Interviewer: The target is a type II toxin-antitoxin system VapC family toxin from a Solirubrobacterales bacterium: MLCFDSSALIKCYREEEHSPWVREVMEGDPDWCGSALLATEGPIALASSVPEVDALQVADARISRDLGFFFLVAVDADCLFRAVDIGRDFRLRTLDAIHLAAARILPSECSFLTFDDRQREAAESLGLKVIAPPV

The starting binder is this nanobody: EVQLQESGGGLVQAGGSLRLSCAASGSFFFLKNMGWYRQAPGKQREVVAVIALLGYTEYVDSVKGRFTISRDNAKNTVYLQMNSLKPEDTAVYYCNVSRSPKRPFDEWGKGTLVTVSS

The two are predicted to dock like this:
């Protein structure tokens, strides 16, 4: 299973460094998962970074379809309480801590995909498997 | 762990209309892609329409402009409005959670039969 944070996910829907690699990782593992925050953060981030209306409409359609294939972890009270401890222990931004809390709720065979060094270090300290791009 | 029940099928003359309903239960229904599928006698099951998480829709070409998929998250229900029905639309119609291309569906319901007479 592949668990995403939002910054990793949006690379599939706009061209930037490592976008082809993220798409290839997604194609190699059909079991996609993450926090329900992906359904909010993803479209917001695309709107901020894809200025052309037609290109944005295509990206929105693609991310909307793909997100519905995800196993999404609810951001409920249990997830939020877990995120408090993670965010304080590793000095993470709130949304980054929620993504890690969601990853901890998922099965242990789940791999966490991130490009953020602080989030990666926290994930490793929490015993999560981490997938990072080749150096 | 989404439980689904199809209804609204029946016999209709060509050019007529039907509205199919899919009652769903389970966690976070509004966070799932939902799809309508159909299986004609002796044929493989095919996708008819999908409604994605943010309300984007996709249709097989043969039904575009005639069928409309929609959802009511408050009622945990997905609909398929079928207009301008043709005899070739005759099939058992199923709803299900849409899944990634490589993951098989867990289970199918009994479906609802639509018969379009000429």
């Amino acid at each position: 299973m592949l668990c995403f944070d939002s910054s990793a996910l949006i690379k599939c829907y706009r061209e930037e460094e490592h976008s082809p690699w993220v798409r290839e990782v997604m194609e190699g593992d059909p079991d996609w998962c993450g926090s329900a925050l992906l359904a909010t953060e993803g479209p917001i981030a695309l709107a901020s970074s894809v200025p052309e209306v037609d290109a944005l409409q295509v990206a929105d359609a693609r991310i909307s379809r793909d997100l519905g294939f995800f196993f999404l972890v609810a951001v409920d009270a249990d997830c939020l309480f877990r995120a408090v401890d993670i965010g304080r222990d590793f000095r993470l931004r709130t949304l980054d801590a929620i993504h890690l809390a969601a990853a901890r709720i998922l099965p242990s065979e789940c791999s966490f995909l991130t490009f953020d060094d602080r989030q990666r270090e926290a994930a490793e300290s929490l015993g999560l498997k981490v997938i990072a791009p080749p150096v | 762990e989404v439980q689904l029940q199809e209804s609204g099928g029946g016999l209709v003359q060509a050019g007529g209309s039907l509205r199919l309903s899919c009652a769903a239960s389970g966690s976070f229904f509004f966070l799932k892609n939902m799809g309508w599928y159909r299986q004609a006698p002796g044929k493989q099951r095919e996708v008819v329409a999908v409604i994605a998480l943010l309300g984007y829709t996709e249709y097989v070409d043969s039904v575009k402009g005639r069928f409309t998929i929609s959802r009511d998250n408050a009622k945990n229900t997905v609909y398929l409005q079928m207009n301008s029905l043709k005899p070739e639309d005759t099939a058992v119609y199923y709803c299900n959670v849409s899944r990634s291309p490589k993951r098989p569906f867990d289970e199918w319901g009994k479906g609802t039969l639509v018969t379009v007479s000429s």

Designer: All structures and binding effects here are predictions, not measurements, and they may be mistaken.

Interviewer: Numbering each chain sequentially, what does K to R at position 102 in the binder's CDR3 do?

Designer: Predicted affinity is about the same, so the starting design remains our reference, the best so far. Lysine rests against target P30. The arginine cannot be placed reliably, so contacts offer no explanation.

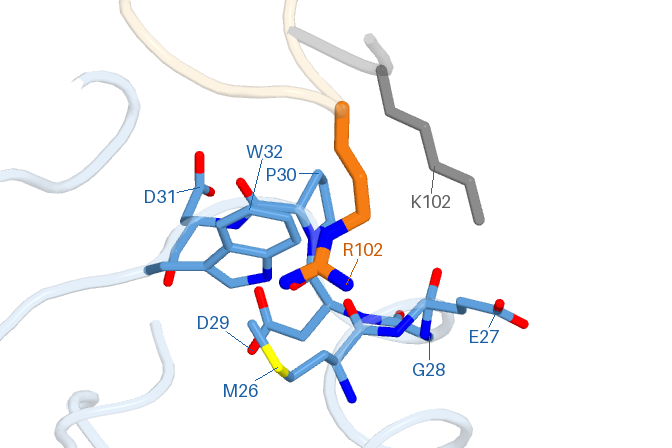
K to R at position 102, overlaid on the earlier pose near target P30 and D31, with the old side chain gray, the new one orange and target residues blue. These views use one predicted model apiece and draw its polar contacts as dashes; the text counts only contacts that most of the models share.

Interviewer: And S to G at position 98, also in CDR3?

Designer: The predicted effect is neutral, and serine stays. Both residues only graze target F69, so there is probably little to lose. Elsewhere, binder Y56 slips off target D60.

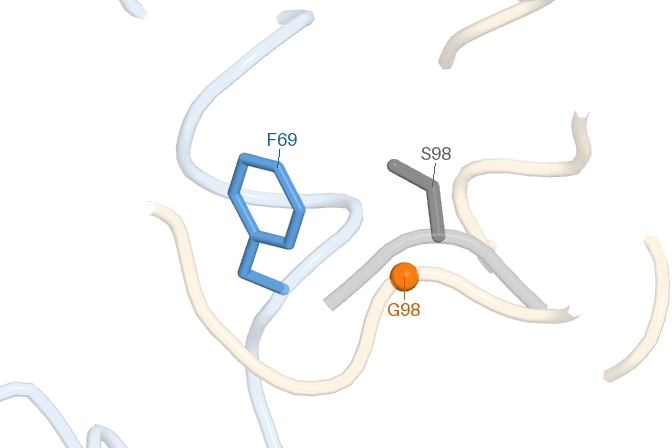
S to G at position 98, beside target F69.

Interviewer: What about S to E at position 98?

Designer: That is a predicted gain, and this mutant becomes the reference. Glutamate lies against target F69 and forms a salt bridge with target R65, which its length and negative charge seem to suit. Binder P101 replaces S100 against F69, while binder K102 leaves target P30 and binder R103 loses its salt bridge to target D31.

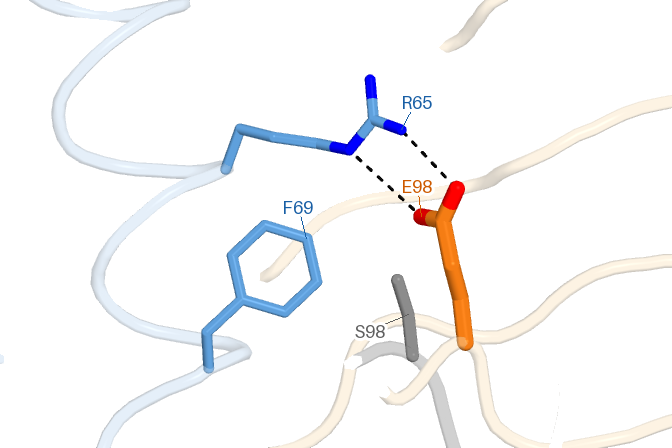
S to E at position 98, with target R65 and F69.

Interviewer: In CDR2, how does L to Y at position 54 fare?

Designer: It comes out behind in the prediction, so leucine stays. Leucine contacts target P43 and S64, with a backbone hydrogen bond to S64. Tyrosine keeps P43 and hydrogen-bonds to the backbone of target A39, but gives up both links to S64, apparently a poor trade.

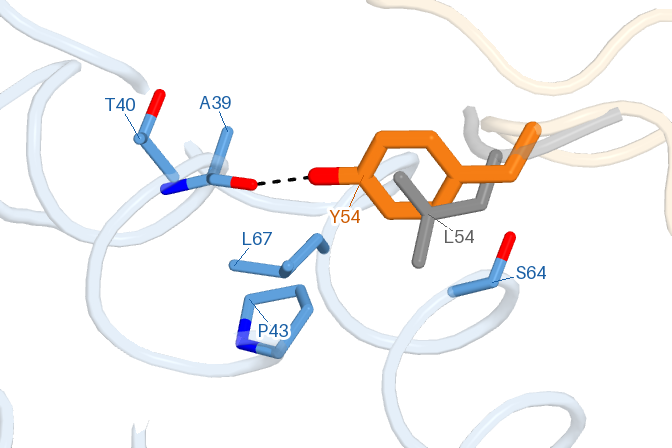
L to Y at position 54, with target A39, P43 and S64.

Interviewer: And L to Y at position 53, next door?

Designer: Predicted affinity increases greatly, making this the reference, with E98 retained. Tyrosine preserves leucine's contacts with target A39, S64 and L67 and its backbone hydrogen bond to S64, then adds a hydrogen bond to the A39 backbone. A ring with a polar tip seems to suit this spot. Binder F28 and L31 also gain contacts with target A36 and A39 respectively, although binder N33, A52 and L54 give up some interactions.

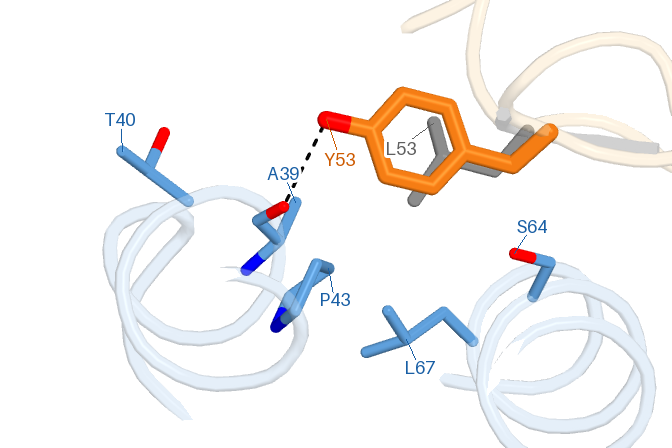
L to Y at position 53, with target A39, S64 and L67.

Interviewer: What does K to R at position 102 do on this background?

Designer: Predicted affinity is essentially unchanged, and lysine stays. Neither side chain has a lasting contact with the target, which probably explains the indifference.

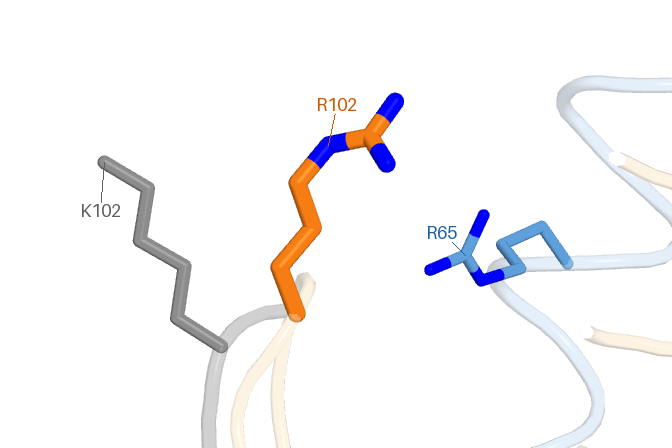
K to R at position 102, with target R65.

Interviewer: How about F to G at position 105, in CDR3?

Designer: It gives a large predicted loss. Neither residue touches the target steadily, and the shifts elsewhere, including binder F28 leaving target L72, don't clearly explain it. Replacing a large ring with flexible glycine may remove support for the loop.

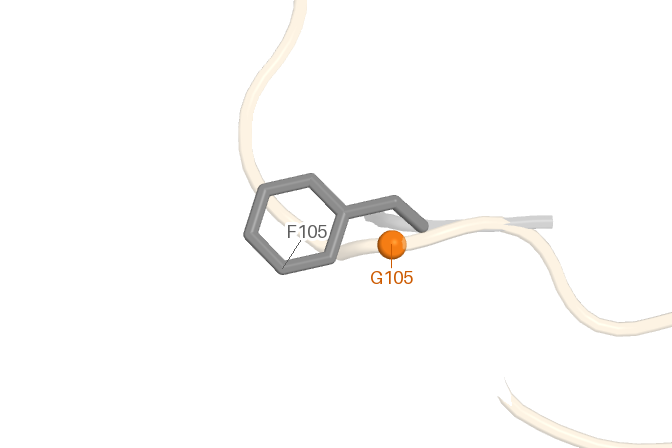
F to G at position 105, with no target residue near enough to draw.

Interviewer: And A to G at position 52, in CDR2?

Designer: Predicted affinity is much lower. Alanine sits against target R65, whereas glycine only brushes target S64. Binder L54 gains target D60 and S64, while binder Y56 loses D60. The methyl group may both fill a small space and restrain the loop.

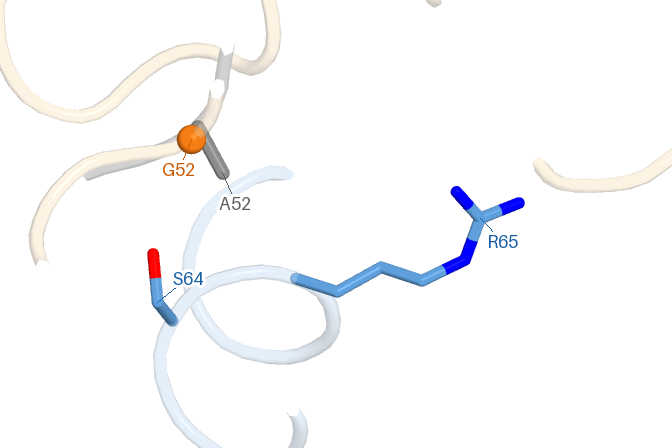
A to G at position 52, with target S64 and R65.

Interviewer: Over in CDR1, what follows from N to Y at position 33?

Designer: The predicted effect is strongly negative. Asparagine touches target R65 and hydrogen-bonds to its backbone; tyrosine keeps the contact without the bond. Binder K32 gains a hydrogen bond to the backbone of target G68, but binder Y53 loses its bond to target S64 and its contact with L67. The ring's bulk may displace its neighbours.

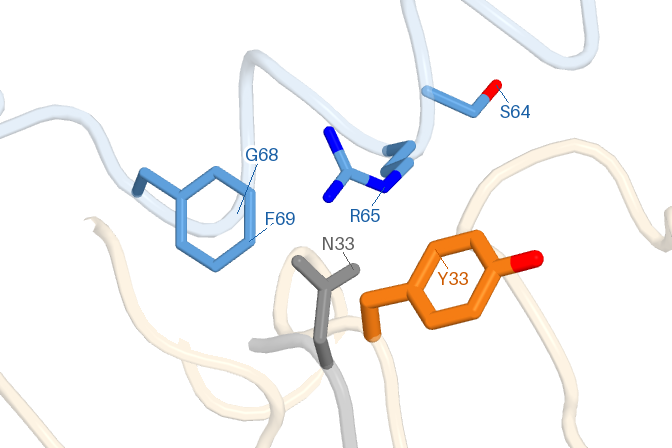
N to Y at position 33, with target R65 and G68.

Interviewer: What about N to E at position 33?

Designer: This mutant comes out far behind in the prediction. Glutamate loses the backbone hydrogen bond and hardly meets target R65, while binder P101 leaves target F69. An opposite charge near the arginine seems no substitute for asparagine's amide.

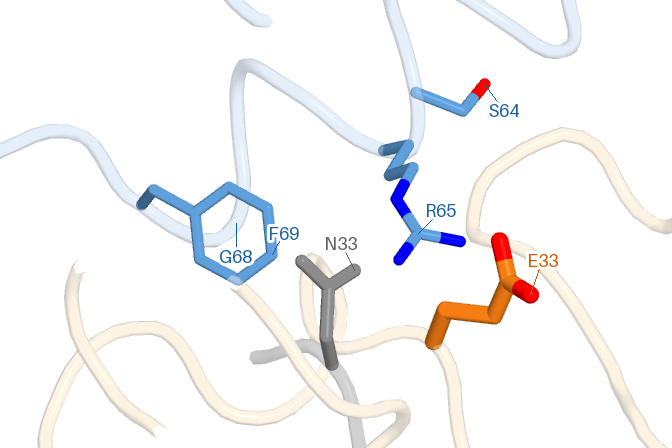
N to E at position 33, with target R65 and F69.

Interviewer: And E to Q at position 98?

Designer: Predicted affinity decreases sharply, so glutamate stays. Glutamine still lies against target F69 but cannot form the salt bridge with target R65. Since the two side chains are nearly the same size, this points to the charge as what matters.

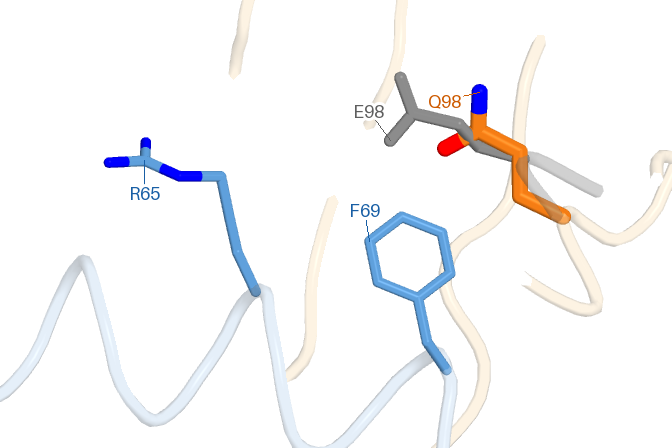
E to Q at position 98, with target R65 and F69.

Interviewer: How does Y to W at position 53 do?

Designer: The predicted loss is large. Tryptophan merely skims target S64, losing tyrosine's hydrogen bonds and its packing against target A39 and L67. The double ring lacks the hydroxyl and is probably too big for the space.

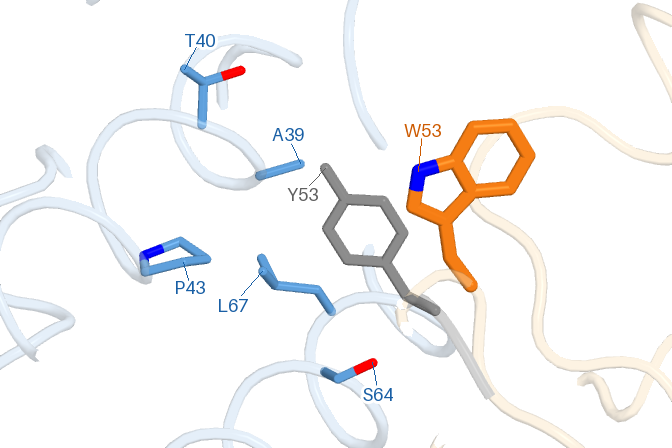
Y to W at position 53, with target A39, S64 and L67.

Interviewer: What happens with Y to P at position 56, in CDR2?

Designer: Predicted affinity is far lower. Tyrosine spans target D60, A61 and S64 along a helix, while proline reaches only A61. Either the smaller footprint or proline's constraint on the backbone could be responsible.

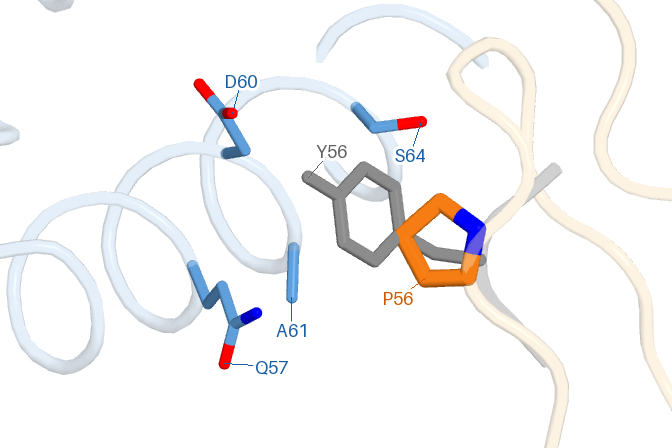
Y to P at position 56, with target D60, A61 and S64.

Interviewer: And Y to I at position 56?

Designer: It comes out about level in the prediction, and the reference keeps tyrosine. Isoleucine also touches only target A61. That suggests the wider footprint is dispensable, and that proline's trouble lies in its rigid ring or missing backbone NH.

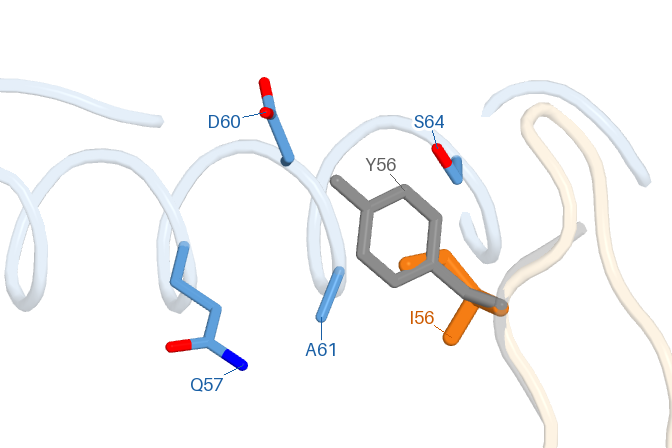
Y to I at position 56, with target D60, A61 and S64.

Interviewer: What does N to D at position 33 do?

Designer: The predicted effect is strongly negative. The aspartate's placement is too uncertain to read contacts from. It matches asparagine in size but lacks the amide NH2, so it plausibly cannot donate a hydrogen bond to the backbone of target R65. That bond is also missing with tyrosine and glutamate.

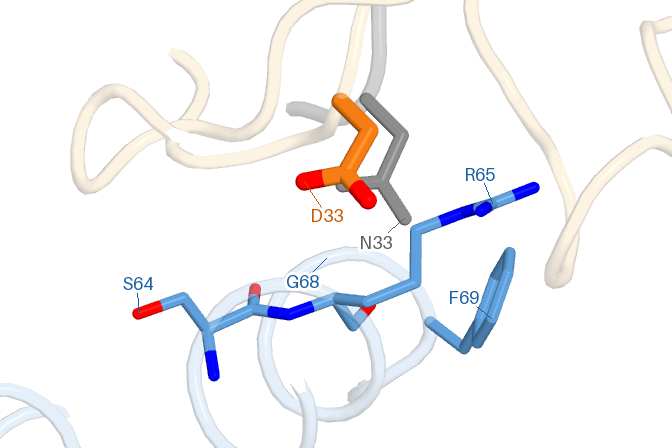
N to D at position 33, overlaid on the earlier pose near target R65 and G68.

Interviewer: How about L to I at position 31, in CDR1?

Designer: Predicted affinity is higher, and the swap joins Y53 and E98 in the reference. Isoleucine keeps leucine's contacts with target A39 and L72 and adds L67. Branching closer to the backbone seems to fit this hydrophobic patch more snugly.

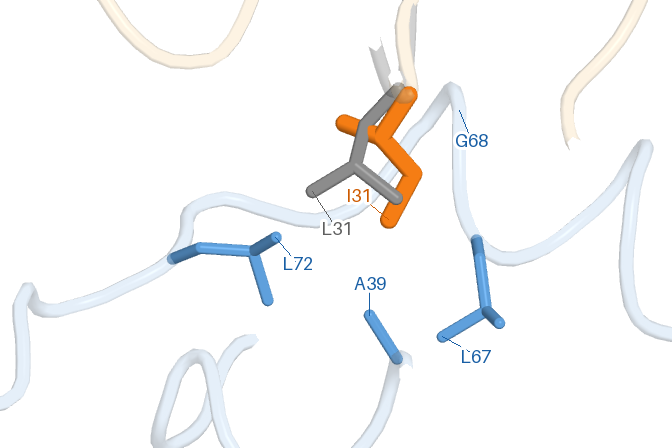
L to I at position 31, with target A39, L67 and L72.

Interviewer: And F to L at position 28, in the same loop?

Designer: That is a predicted loss, so phenylalanine stays. Its ring covers target A36, L72 and A74, whereas leucine misses A74. The smaller side chain probably buries less of this nonpolar surface.

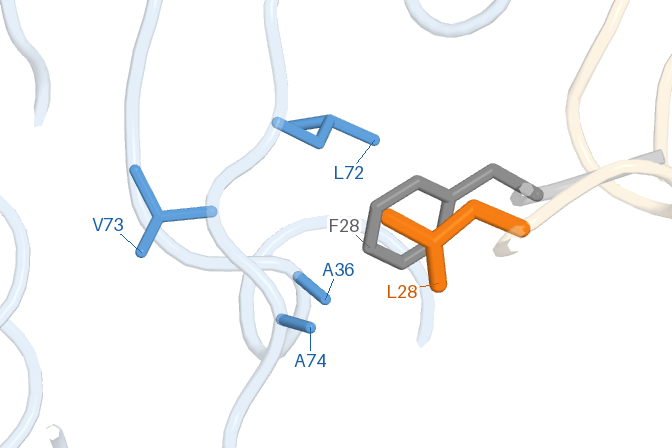
F to L at position 28, with target A36, L72 and A74.

Interviewer: What about L to I at position 54?

Designer: Predicted affinity decreases steeply. Isoleucine keeps target P43 and adds a contact with target D60 and a backbone hydrogen bond to S64, while binder Y56 gains a hydrogen bond to target R65. However, binder Y53 loses its packing against target A39 and L67 and its backbone bond to S64. Unseating that tyrosine probably outweighs the additions.

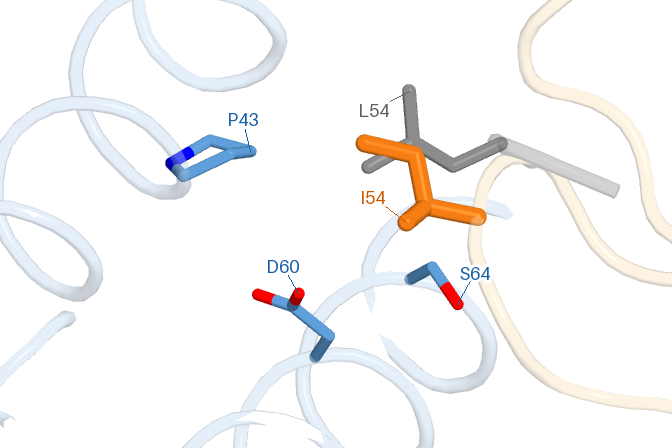
L to I at position 54, with target P43, D60 and S64.

Interviewer: Which design is best overall?

Designer: The one combining L to I at position 31, L to Y at position 53 and S to E at position 98. Its predicted affinity is much higher than the starting design's, and its interface is modelled with confidence.

Its sequence is: EVQLQESGGGLVQAGGSLRLSCAASGSFFFIKNMGWYRQAPGKQREVVAVIAYLGYTEYVDSVKGRFTISRDNAKNTVYLQMNSLKPEDTAVYYCNVERSPKRPFDEWGKGTLVTVSS

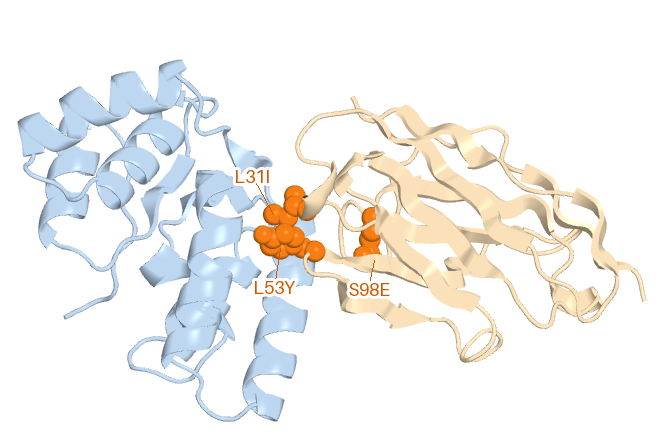
The whole final complex, with the target pale blue, the binder pale orange and side chains that differ from the start as orange spheres.

Interviewer: So what does this target want from a binder?

Designer: The predictions favor close hydrophobic cover over target A36, A39, L67, L72 and A74. On the binder, that means phenylalanine at 28, isoleucine at 31 and tyrosine at 53, which also hydrogen-bonds to the target backbone. Beside it, leucine is preferred at 54, against target P43.

Around target R65, they favor a negative charge at binder position 98, asparagine's amide at 33 and alanine's methyl at 52. Binder E58 also forms a salt bridge with R65, and binder P101 touches target F69, though no swap tests either. Binder position 56 accepts tyrosine or isoleucine, and 102 accepts lysine or arginine.

The predictions argue against glycine at 52 or 105, proline at 56, tryptophan at 53, tyrosine or isoleucine at 54, leucine at 28, an acid or a bulky ring at 33, and removing the charge at 98. New contacts appear to be worth having only when the existing anchors stay seated.